# Engineering an antibody Fv against nucleoid-associated protein MBIO_0769

The target is nucleoid-associated protein MBIO_0769, from the Terrabacteria group.

Target sequence: MMDQAMLRKMQKLQQEVQEKTEQFMEETFKLEKHGIEVTAKGSKKIVSVKIKDSILLDPDDAETLEDLLSLVINELFDTIDEEQEKLMPAMPGLGGLGF

Starting Fv, with each chain numbered sequentially: VH: EVQLVESGGGLVQPGGSLRLSCAASGFKGRIVLANWVRQAPGKGLEWVGQIDIGSDGGTTHYAESVKGRFTISRDDSKNSLYLQMNSLKTEDTAVYYCARENFGTGDFDYWGQGTTVTVSS VL: DIVMTQTPLSLSVTPGQPASISCKSSQSLLKRNGGAYLNWVLQKPGQSPQRLIYEASTRASGVPDRFSGSGSGTDFTLKISRVEAEDVGVYYCMQSKDLYTFGQGTKLEIK

Modelled complex:
Amino acid sequence: MMDQAMLRKMQKLQQEVQEKTEQFMEETFKLEKHGIEVTAKGSKKIVSVKIKDSILLDPDDAETLEDLLSLVINELFDTIDEEQEKLMPAMPGLGGLGF
Amino acid sequence: EVQLVESGGGLVQPGGSLRLSCAASGFKGRIVLANWVRQAPGKGLEWVGQIDIGSDGGTTHYAESVKGRFTISRDDSKNSLYLQMNSLKTEDTAVYYCARENFGTGDFDYWGQGTTVTVSS
Amino acid sequence: DIVMTQTPLSLSVTPGQPASISCKSSQSLLKRNGGAYLNWVLQKPGQSPQRLIYEASTRASGVPDRFSGSGSGTDFTLKISRVEAEDVGVYYCMQSKDLYTFGQGTKLEIK
């Protein structure tokens, strides 16, 4: 049975994580590679996509642009996931409680 | 037929300059990301540098052993890539390959046949 | 700089027998959500290098299924389940996490 001091500590930790997560969801993240720039929020809502090299605007080769868009967007989302994981504080005495 | 063909190799004295070309043909569109790789006689492969597309004529990166001496560029009208080598040293003696890289995956999916550079007094 | 170390540097195999080549990196090459920044390249005698495996385990198009790659983190293996005469050459691993570095190469010969 968890005592009251530990319960209050866990509740405070959960509230701090929730507040940081809400702020994170509105943060802006950007990646530029292969002539493409993608900007997205921490929520993974895409804010903008910019094509930085006109070679990608080839009506006879849409596949290259499509493939590169997928590549860059997914890499940005992986970065966002990595940064979001840093919001989880370590609490060695409380590990495994999963609130 | 998809191919890459290097040219411009030759014999040059230390301190000299040489420009290698890599002509691409049969590809759908232009090469997006390409690398130069060299192999000294009897030795293994060594990465030299790369060129990616981008707004300022492309983004380049170089191995430390050639930084400041080698420059990679591209010419859209010829579907070609270039390696300008300045201040050449005997240790730059190698076969030079160009290779296309599939979108930054590390998959060098097409390689040229190579061109030989010999730097010797 | 990421150092790539291959073992063995040379091996001699009877046709039809398996072969295994190890590649170790000085840093983790693990990608987020699986895969790795590790590639394998083959250079047959007198030829240019050719692609073999990328992302540690994905065979390039046209590569026979007797070739397989495995491993994660810092330890990687290329296996040939049944070596054929056409498999002779030098095998290189290459990291693609921080620019590019090749291993020293492993020369495969037929007994």

All structures and effects on binding described here are computed by a prediction model, not measured in a laboratory.

## Trial 1

With heavy-chain Asp52Tyr + Gly54Ala + Ser55Asp, predicted affinity is lower, and the starting design remains the incumbent. In its CDR-H2 loop, Asp52 hydrogen-bonds to the backbone and side chain of target His34, the Gly54 backbone hydrogen-bonds to target Asp53, and Ser55 grazes target Lys52. The variant cannot be placed reliably, and no single mutation can be blamed.

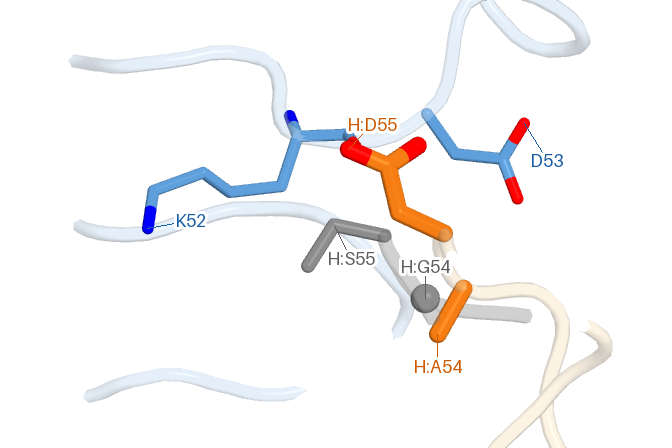
Heavy-chain Gly54Ala + Ser55Asp laid onto the incumbent's pose near target Lys52 and Asp53, with old side chains gray, new ones orange and target residues blue. In every panel, a dashed line is a polar contact in that particular model; a bond that most other predictions lack is treated as absent in the text.

## Trial 2

Heavy-chain Asp52Glu weakens the modelled interaction, leaving no dependable binding pose. Glutamate keeps the negative charge but adds a methylene group, which suggests that the hydrogen bonds to target His34 depend on aspartate's shorter reach.

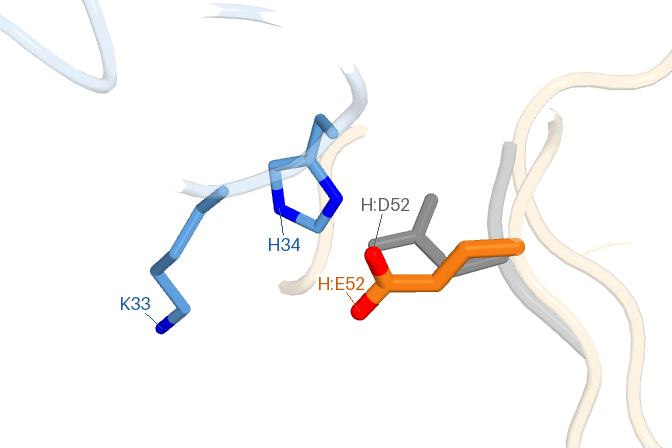
Heavy-chain Asp52Glu overlaid on the incumbent's pose, beside target Lys33 and His34.

## Trial 3

The heavy-chain Gly54Tyr variant is less likely to bind, by the model, and its position on the target is uncertain. Glycine's small size and flexibility may help the loop approach target Asp53, whereas an aromatic ring could crowd that approach.

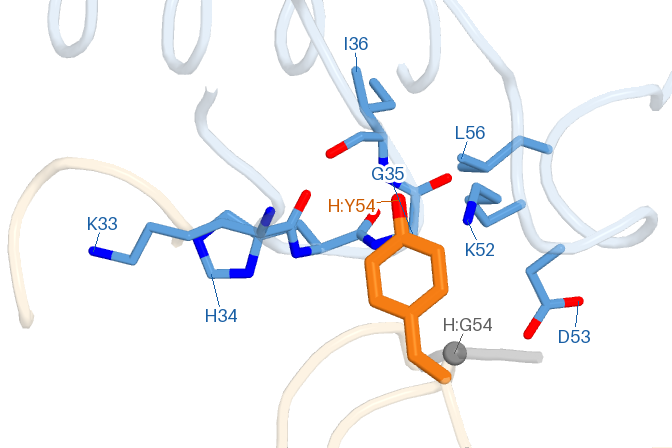
Heavy-chain Gly54Tyr laid onto the incumbent's pose, with target residues including His34, Lys52 and Asp53.

## Trial 4

Light-chain Arg32His, in CDR-L1, leaves predicted affinity about the same and is not kept. Arginine lies against target Asp81 and Glu82 and forms a salt bridge with Glu85. The shorter, mostly neutral histidine retains only the Glu82 contact, so the salt bridge appears dispensable.

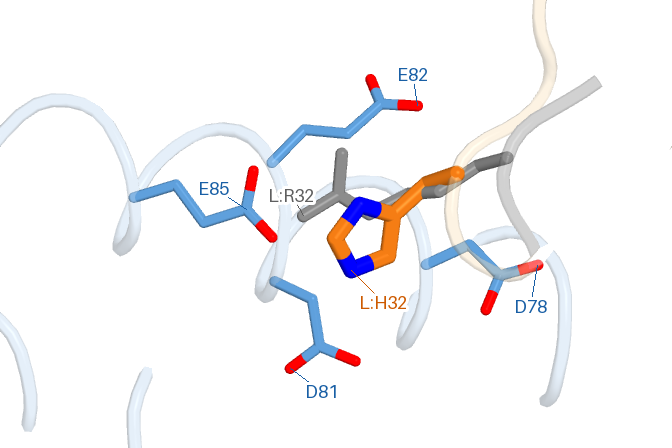
Light-chain Arg32His with target Asp78, Asp81, Glu82 and Glu85.

## Trial 5

Heavy-chain Asp52Pro + Ile53Thr lowers predicted affinity. In the incumbent, Ile53 nestles among target His34, Gly35, Asp53, Ile55 and Leu56. Threonine offers this patch less nonpolar surface, and proline lacks the carboxylate that bonds to His34. Either loss could matter, but the variant has no trustworthy pose to inspect.

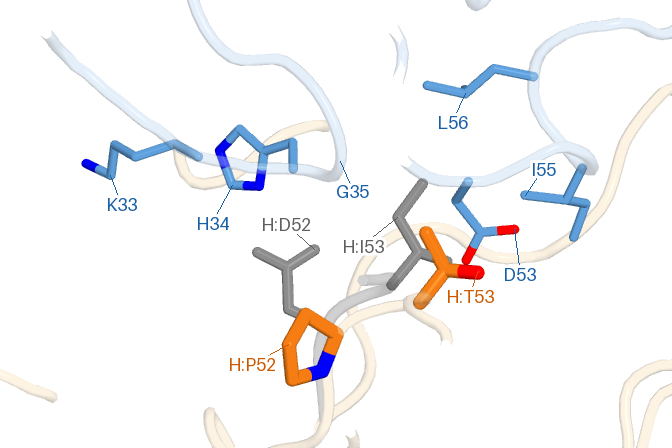
Heavy-chain Asp52Pro + Ile53Thr superimposed on the incumbent's pose near target His34, Ile55 and Leu56.

## Trial 6

With heavy-chain Asp52Leu + Ile53Asn, the modelled interaction gets weaker and the docking is unresolved. The pair inverts the loop's chemistry, plausibly presenting a hydrocarbon where target His34 offers hydrogen bonds and a polar amide to target Ile55 and Leu56.

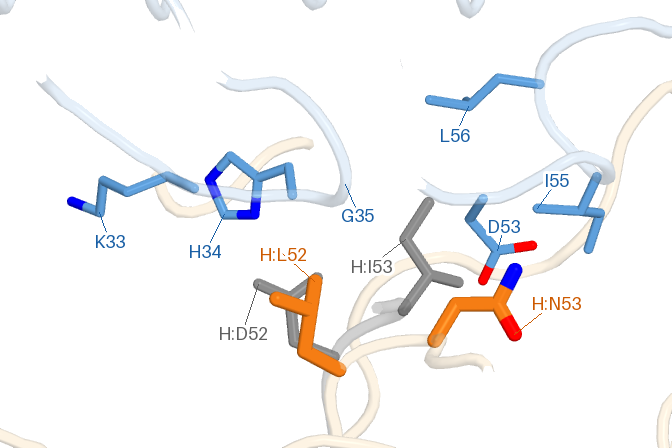
Heavy-chain Asp52Leu + Ile53Asn laid onto the incumbent's pose near target His34, Ile55 and Leu56.

## Trial 7

Heavy-chain Lys28Ala, in CDR-H1, makes little difference to predicted affinity, so the incumbent stands. Lysine only skims target Asp60 and Asp61, and alanine makes no lasting contact. A charge this loosely engaged probably contributes little.

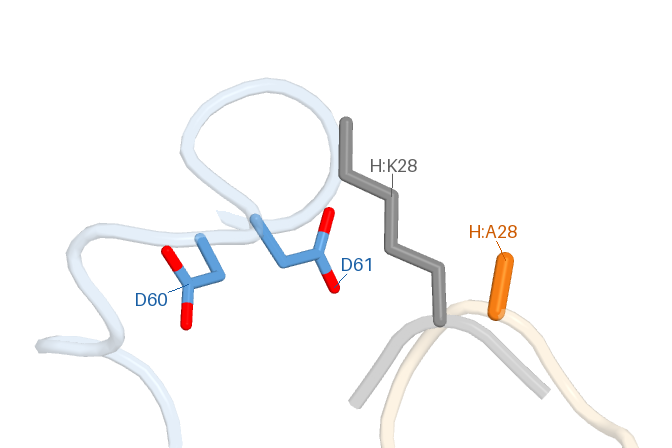
Heavy-chain Lys28Ala with target Asp60 and Asp61.

## Trial 8

Light-chain Asn33His raises predicted affinity, and this variant becomes the incumbent. Both side chains hydrogen-bond from CDR-L1 to Asp78 on a target helix, so the contacts alone do not explain the gain. The imidazole ring may simply fit that site better.

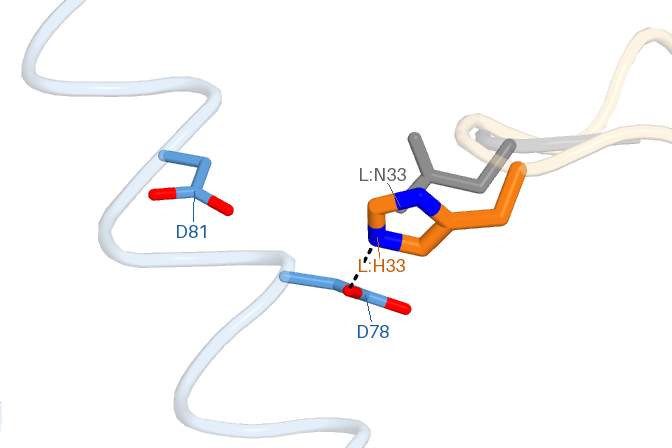
Light-chain Asn33His with target Asp78 and Asp81.

## Trial 9

Heavy-chain Asp52Tyr + Gly54Asp makes the Fv far less likely to bind, by the model. No reliable complex emerges. Tyrosine presumably disrupts the hydrogen bonds to target His34, while the new aspartate could repel target Asp53.

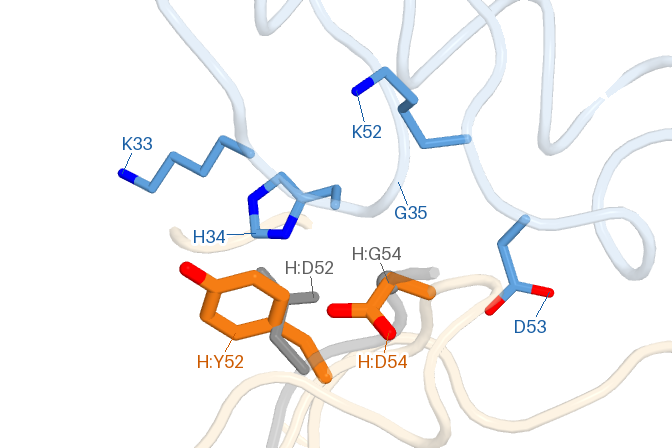
Heavy-chain Asp52Tyr + Gly54Asp overlaid on the incumbent's pose near target His34, Lys52 and Asp53.

## Trial 10

For heavy-chain Leu33Asn + Asp52His + Ile53Gln, predicted affinity is much lower. All three original residues meet target His34, although Leu33 does so only lightly. The variant's placement is uncertain, but losing the carboxylate and two nonpolar side chains probably dismantles the cradle around that histidine.

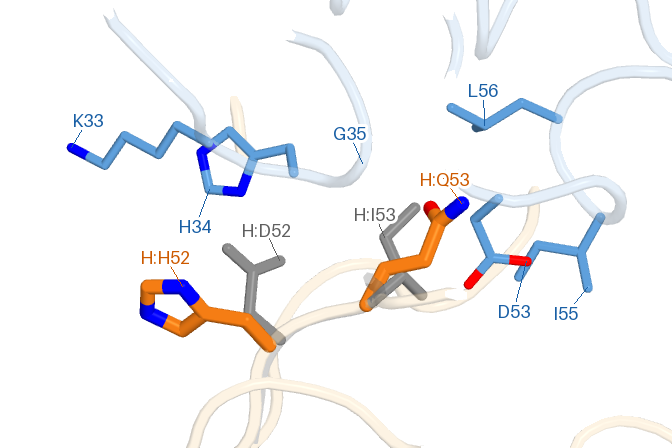
Heavy-chain Asp52His + Ile53Gln laid onto the incumbent's pose near target His34, Asp53 and Ile55.

## Trial 11

With heavy-chain Arg30Ile + Phe103His, the modelled interaction gets much stronger, and both mutations enter the incumbent. In CDR-H1, Arg30 rests on target Ile55, whereas Ile30 reaches Thr64 as well. A compact hydrocarbon plausibly suits their methyl groups.

In CDR-H3, Phe103 contacts target Asp67 and Leu68, while His103 contacts Leu68 and Leu71. Elsewhere, heavy-chain Leu33 settles against target His34, and heavy-chain Ile53 loses target Gly35 and Asp53. The two mutations' contributions cannot be separated.

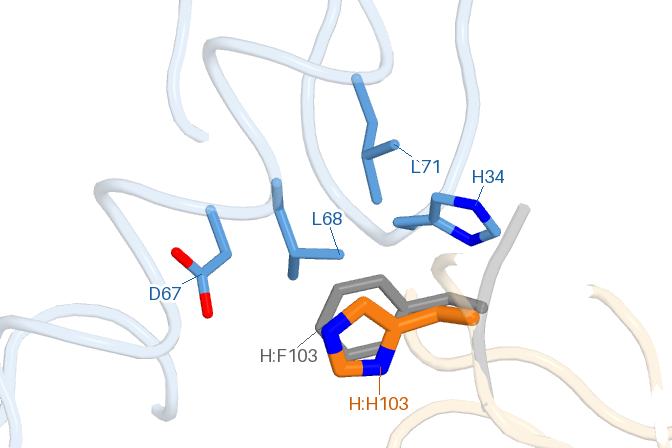
Heavy-chain Phe103His with target His34, Asp67, Leu68 and Leu71.

## Trial 12

Heavy-chain Gly29Asp + Leu33Tyr sharply lowers predicted affinity. Tyr33 keeps leucine's contact with target His34. Gly29 brushes target Asp61, and Asp29 brushes both Asp61 and Thr64. Meanwhile, heavy-chain His103 leaves target Leu68 and Leu71 to lie against Asp67 and hydrogen-bond with it. The penalty may reflect this lost nonpolar packing, an added acid near Asp61, or both.

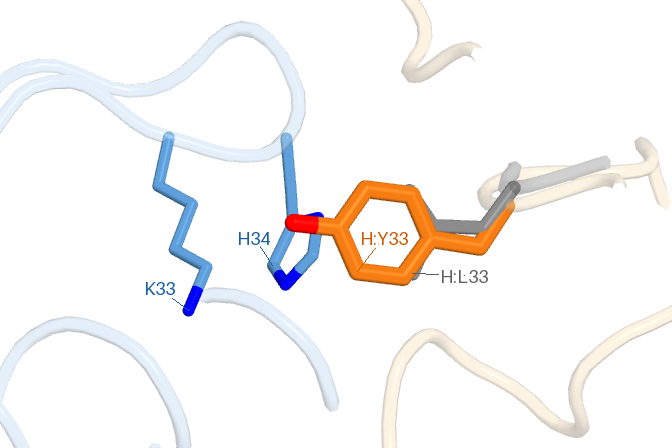
Heavy-chain Leu33Tyr with target Lys33 and His34.

## Trial 13

Heavy-chain Ser55Met makes binding less likely, by the model. Serine sits at the fringe of target Glu32 and Lys52, while methionine presses against Lys52. Heavy-chain Ile53 regains target Gly35, but heavy-chain Leu33 loses target His34. The larger side chain may gain its contact by disturbing its neighbours.

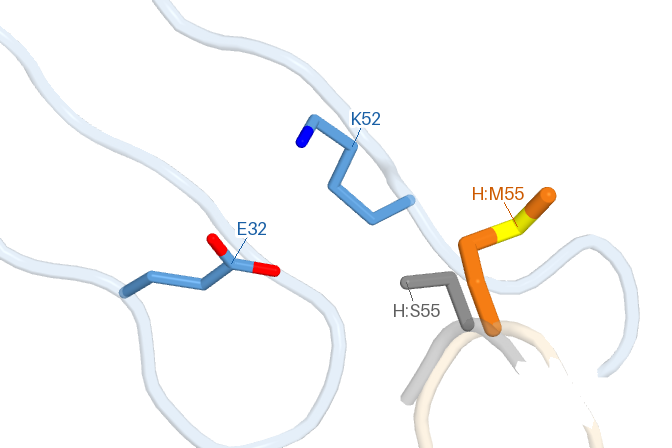
Heavy-chain Ser55Met with target Glu32 and Lys52.

## Trial 14

Heavy-chain Ile30Pro + Ala34Met + Gly104Lys leaves the modelled interaction essentially unchanged, and none of the three is carried forward. Proline preserves the contacts with target Ile55 and Thr64, and neither residue at position 34 steadily touches the target. Where Gly104 grazes target Leu71, lysine lies along Asp67 and forms a salt bridge with Glu63.

Heavy-chain Ile53 also picks up target Gly35, and light-chain Arg32 pairs with target Asp78. Extra contacts evidently need not raise predicted affinity.

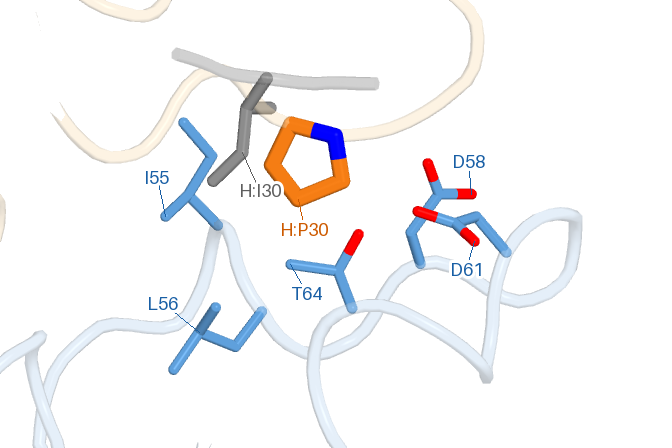
Heavy-chain Ile30Pro with target residues including Ile55, Asp61 and Thr64.

## Trial 15

With heavy-chain Gly29Lys + His103Phe + Gly104Lys, predicted affinity is higher, giving a new incumbent. Both glycines make only glancing contacts. In their place, Lys29 lies against target Asp61 and Glu63, forming a salt bridge with the latter, and Lys104 packs and pairs with target Asp67. The restored Phe103 keeps target Leu68 and exchanges Leu71 for Asp67, while light-chain His33 adds packing against target Asp78.

Charge complementarity with this acidic stretch is a reasonable explanation, although no mutation is tested alone.

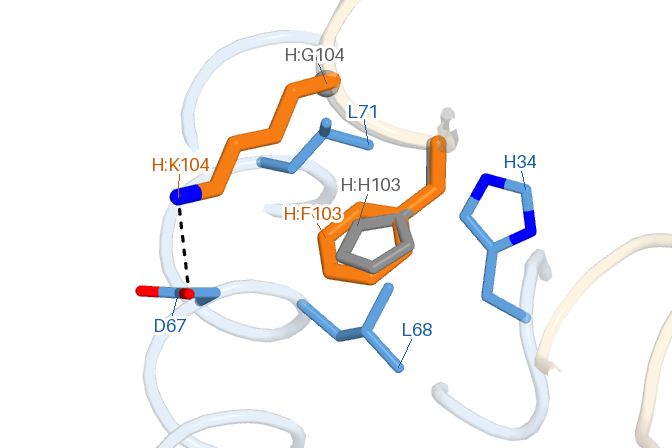
Heavy-chain His103Phe + Gly104Lys with target His34, Asp67, Leu68 and Leu71.

## Trial 16

Combining heavy-chain Leu33Ile + Gly54Ile with light-chain Arg32Glu weakens the modelled interaction. Light-chain Arg32 contacts target Asp78 and pairs with Glu85, whereas glutamate brings a like charge close to target Glu82.

On the heavy chain, Ile33 still touches target His34 and Ile54 keeps the backbone bond to target Asp53, but Asp52 loses its bond to the His34 backbone. That loss and the repulsion may outweigh new contacts from heavy-chain Ile30 to target Asp58 and Asp61, and from heavy-chain Ile53 to target Asp53.

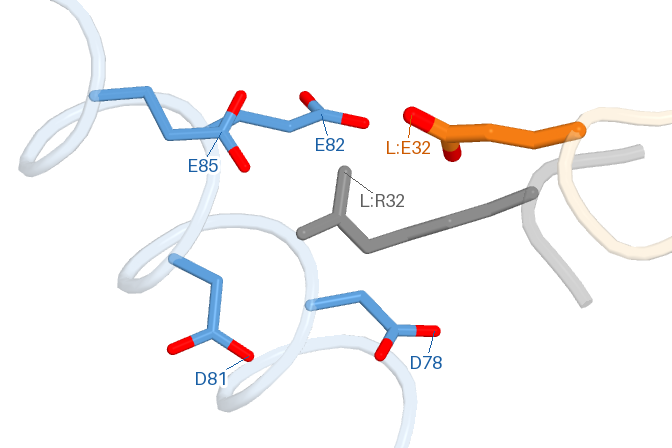
Light-chain Arg32Glu with target Asp78, Asp81, Glu82 and Glu85.

## The best design

The Trial 15 variant is the best overall, carrying heavy-chain Gly29Lys + Arg30Ile + Gly104Lys and light-chain Asn33His. Its predicted affinity is far higher than that of the start, although confidence in the modelled interface is moderate.

Final sequence: VH: EVQLVESGGGLVQPGGSLRLSCAASGFKKIIVLANWVRQAPGKGLEWVGQIDIGSDGGTTHYAESVKGRFTISRDDSKNSLYLQMNSLKTEDTAVYYCARENFKTGDFDYWGQGTTVTVSS VL: DIVMTQTPLSLSVTPGQPASISCKSSQSLLKRHGGAYLNWVLQKPGQSPQRLIYEASTRASGVPDRFSGSGSGTDFTLKISRVEAEDVGVYYCMQSKDLYTFGQGTKLEIK

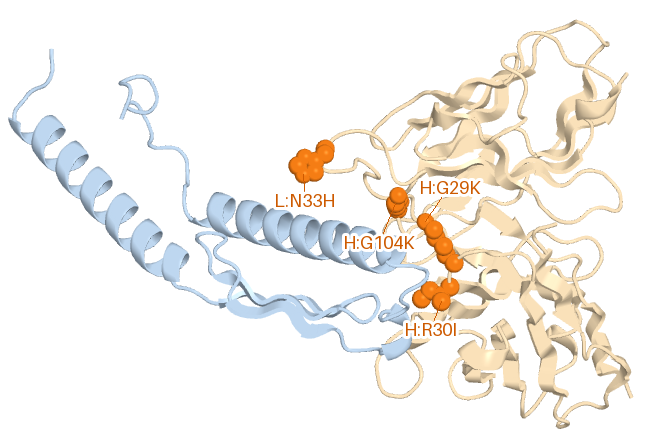
The whole final complex, with the target pale blue, the binder pale orange and side chains that differ from the start as orange spheres.

## What the target wants from a binder

The predictions favor an intact heavy-chain CDR-H2: Asp52 to hydrogen-bond with target His34, nonpolar Ile53 against target Ile55 and Leu56, and Gly54 beside target Asp53. Around this core they favor hydrophobic heavy-chain residues, with Ile30 on target Ile55 and Thr64, Leu33 on target His34, and Val32 and Phe103 on target Leu68.

For the acidic surfaces, they favor heavy-chain Lys29 and Lys104 facing target Glu63 and Asp67, and light-chain His33 bonding to target Asp78. Support for Ile30 and the lysines comes only from combined mutations. Light-chain position 32 accepts arginine or histidine.

The predictions argue against replacing heavy-chain Asp52, even with glutamate, or adding bulk at heavy-chain positions 54 and 55. Less directly, they disfavor polar residues at heavy-chain position 53 and new acids facing the target's carboxylates.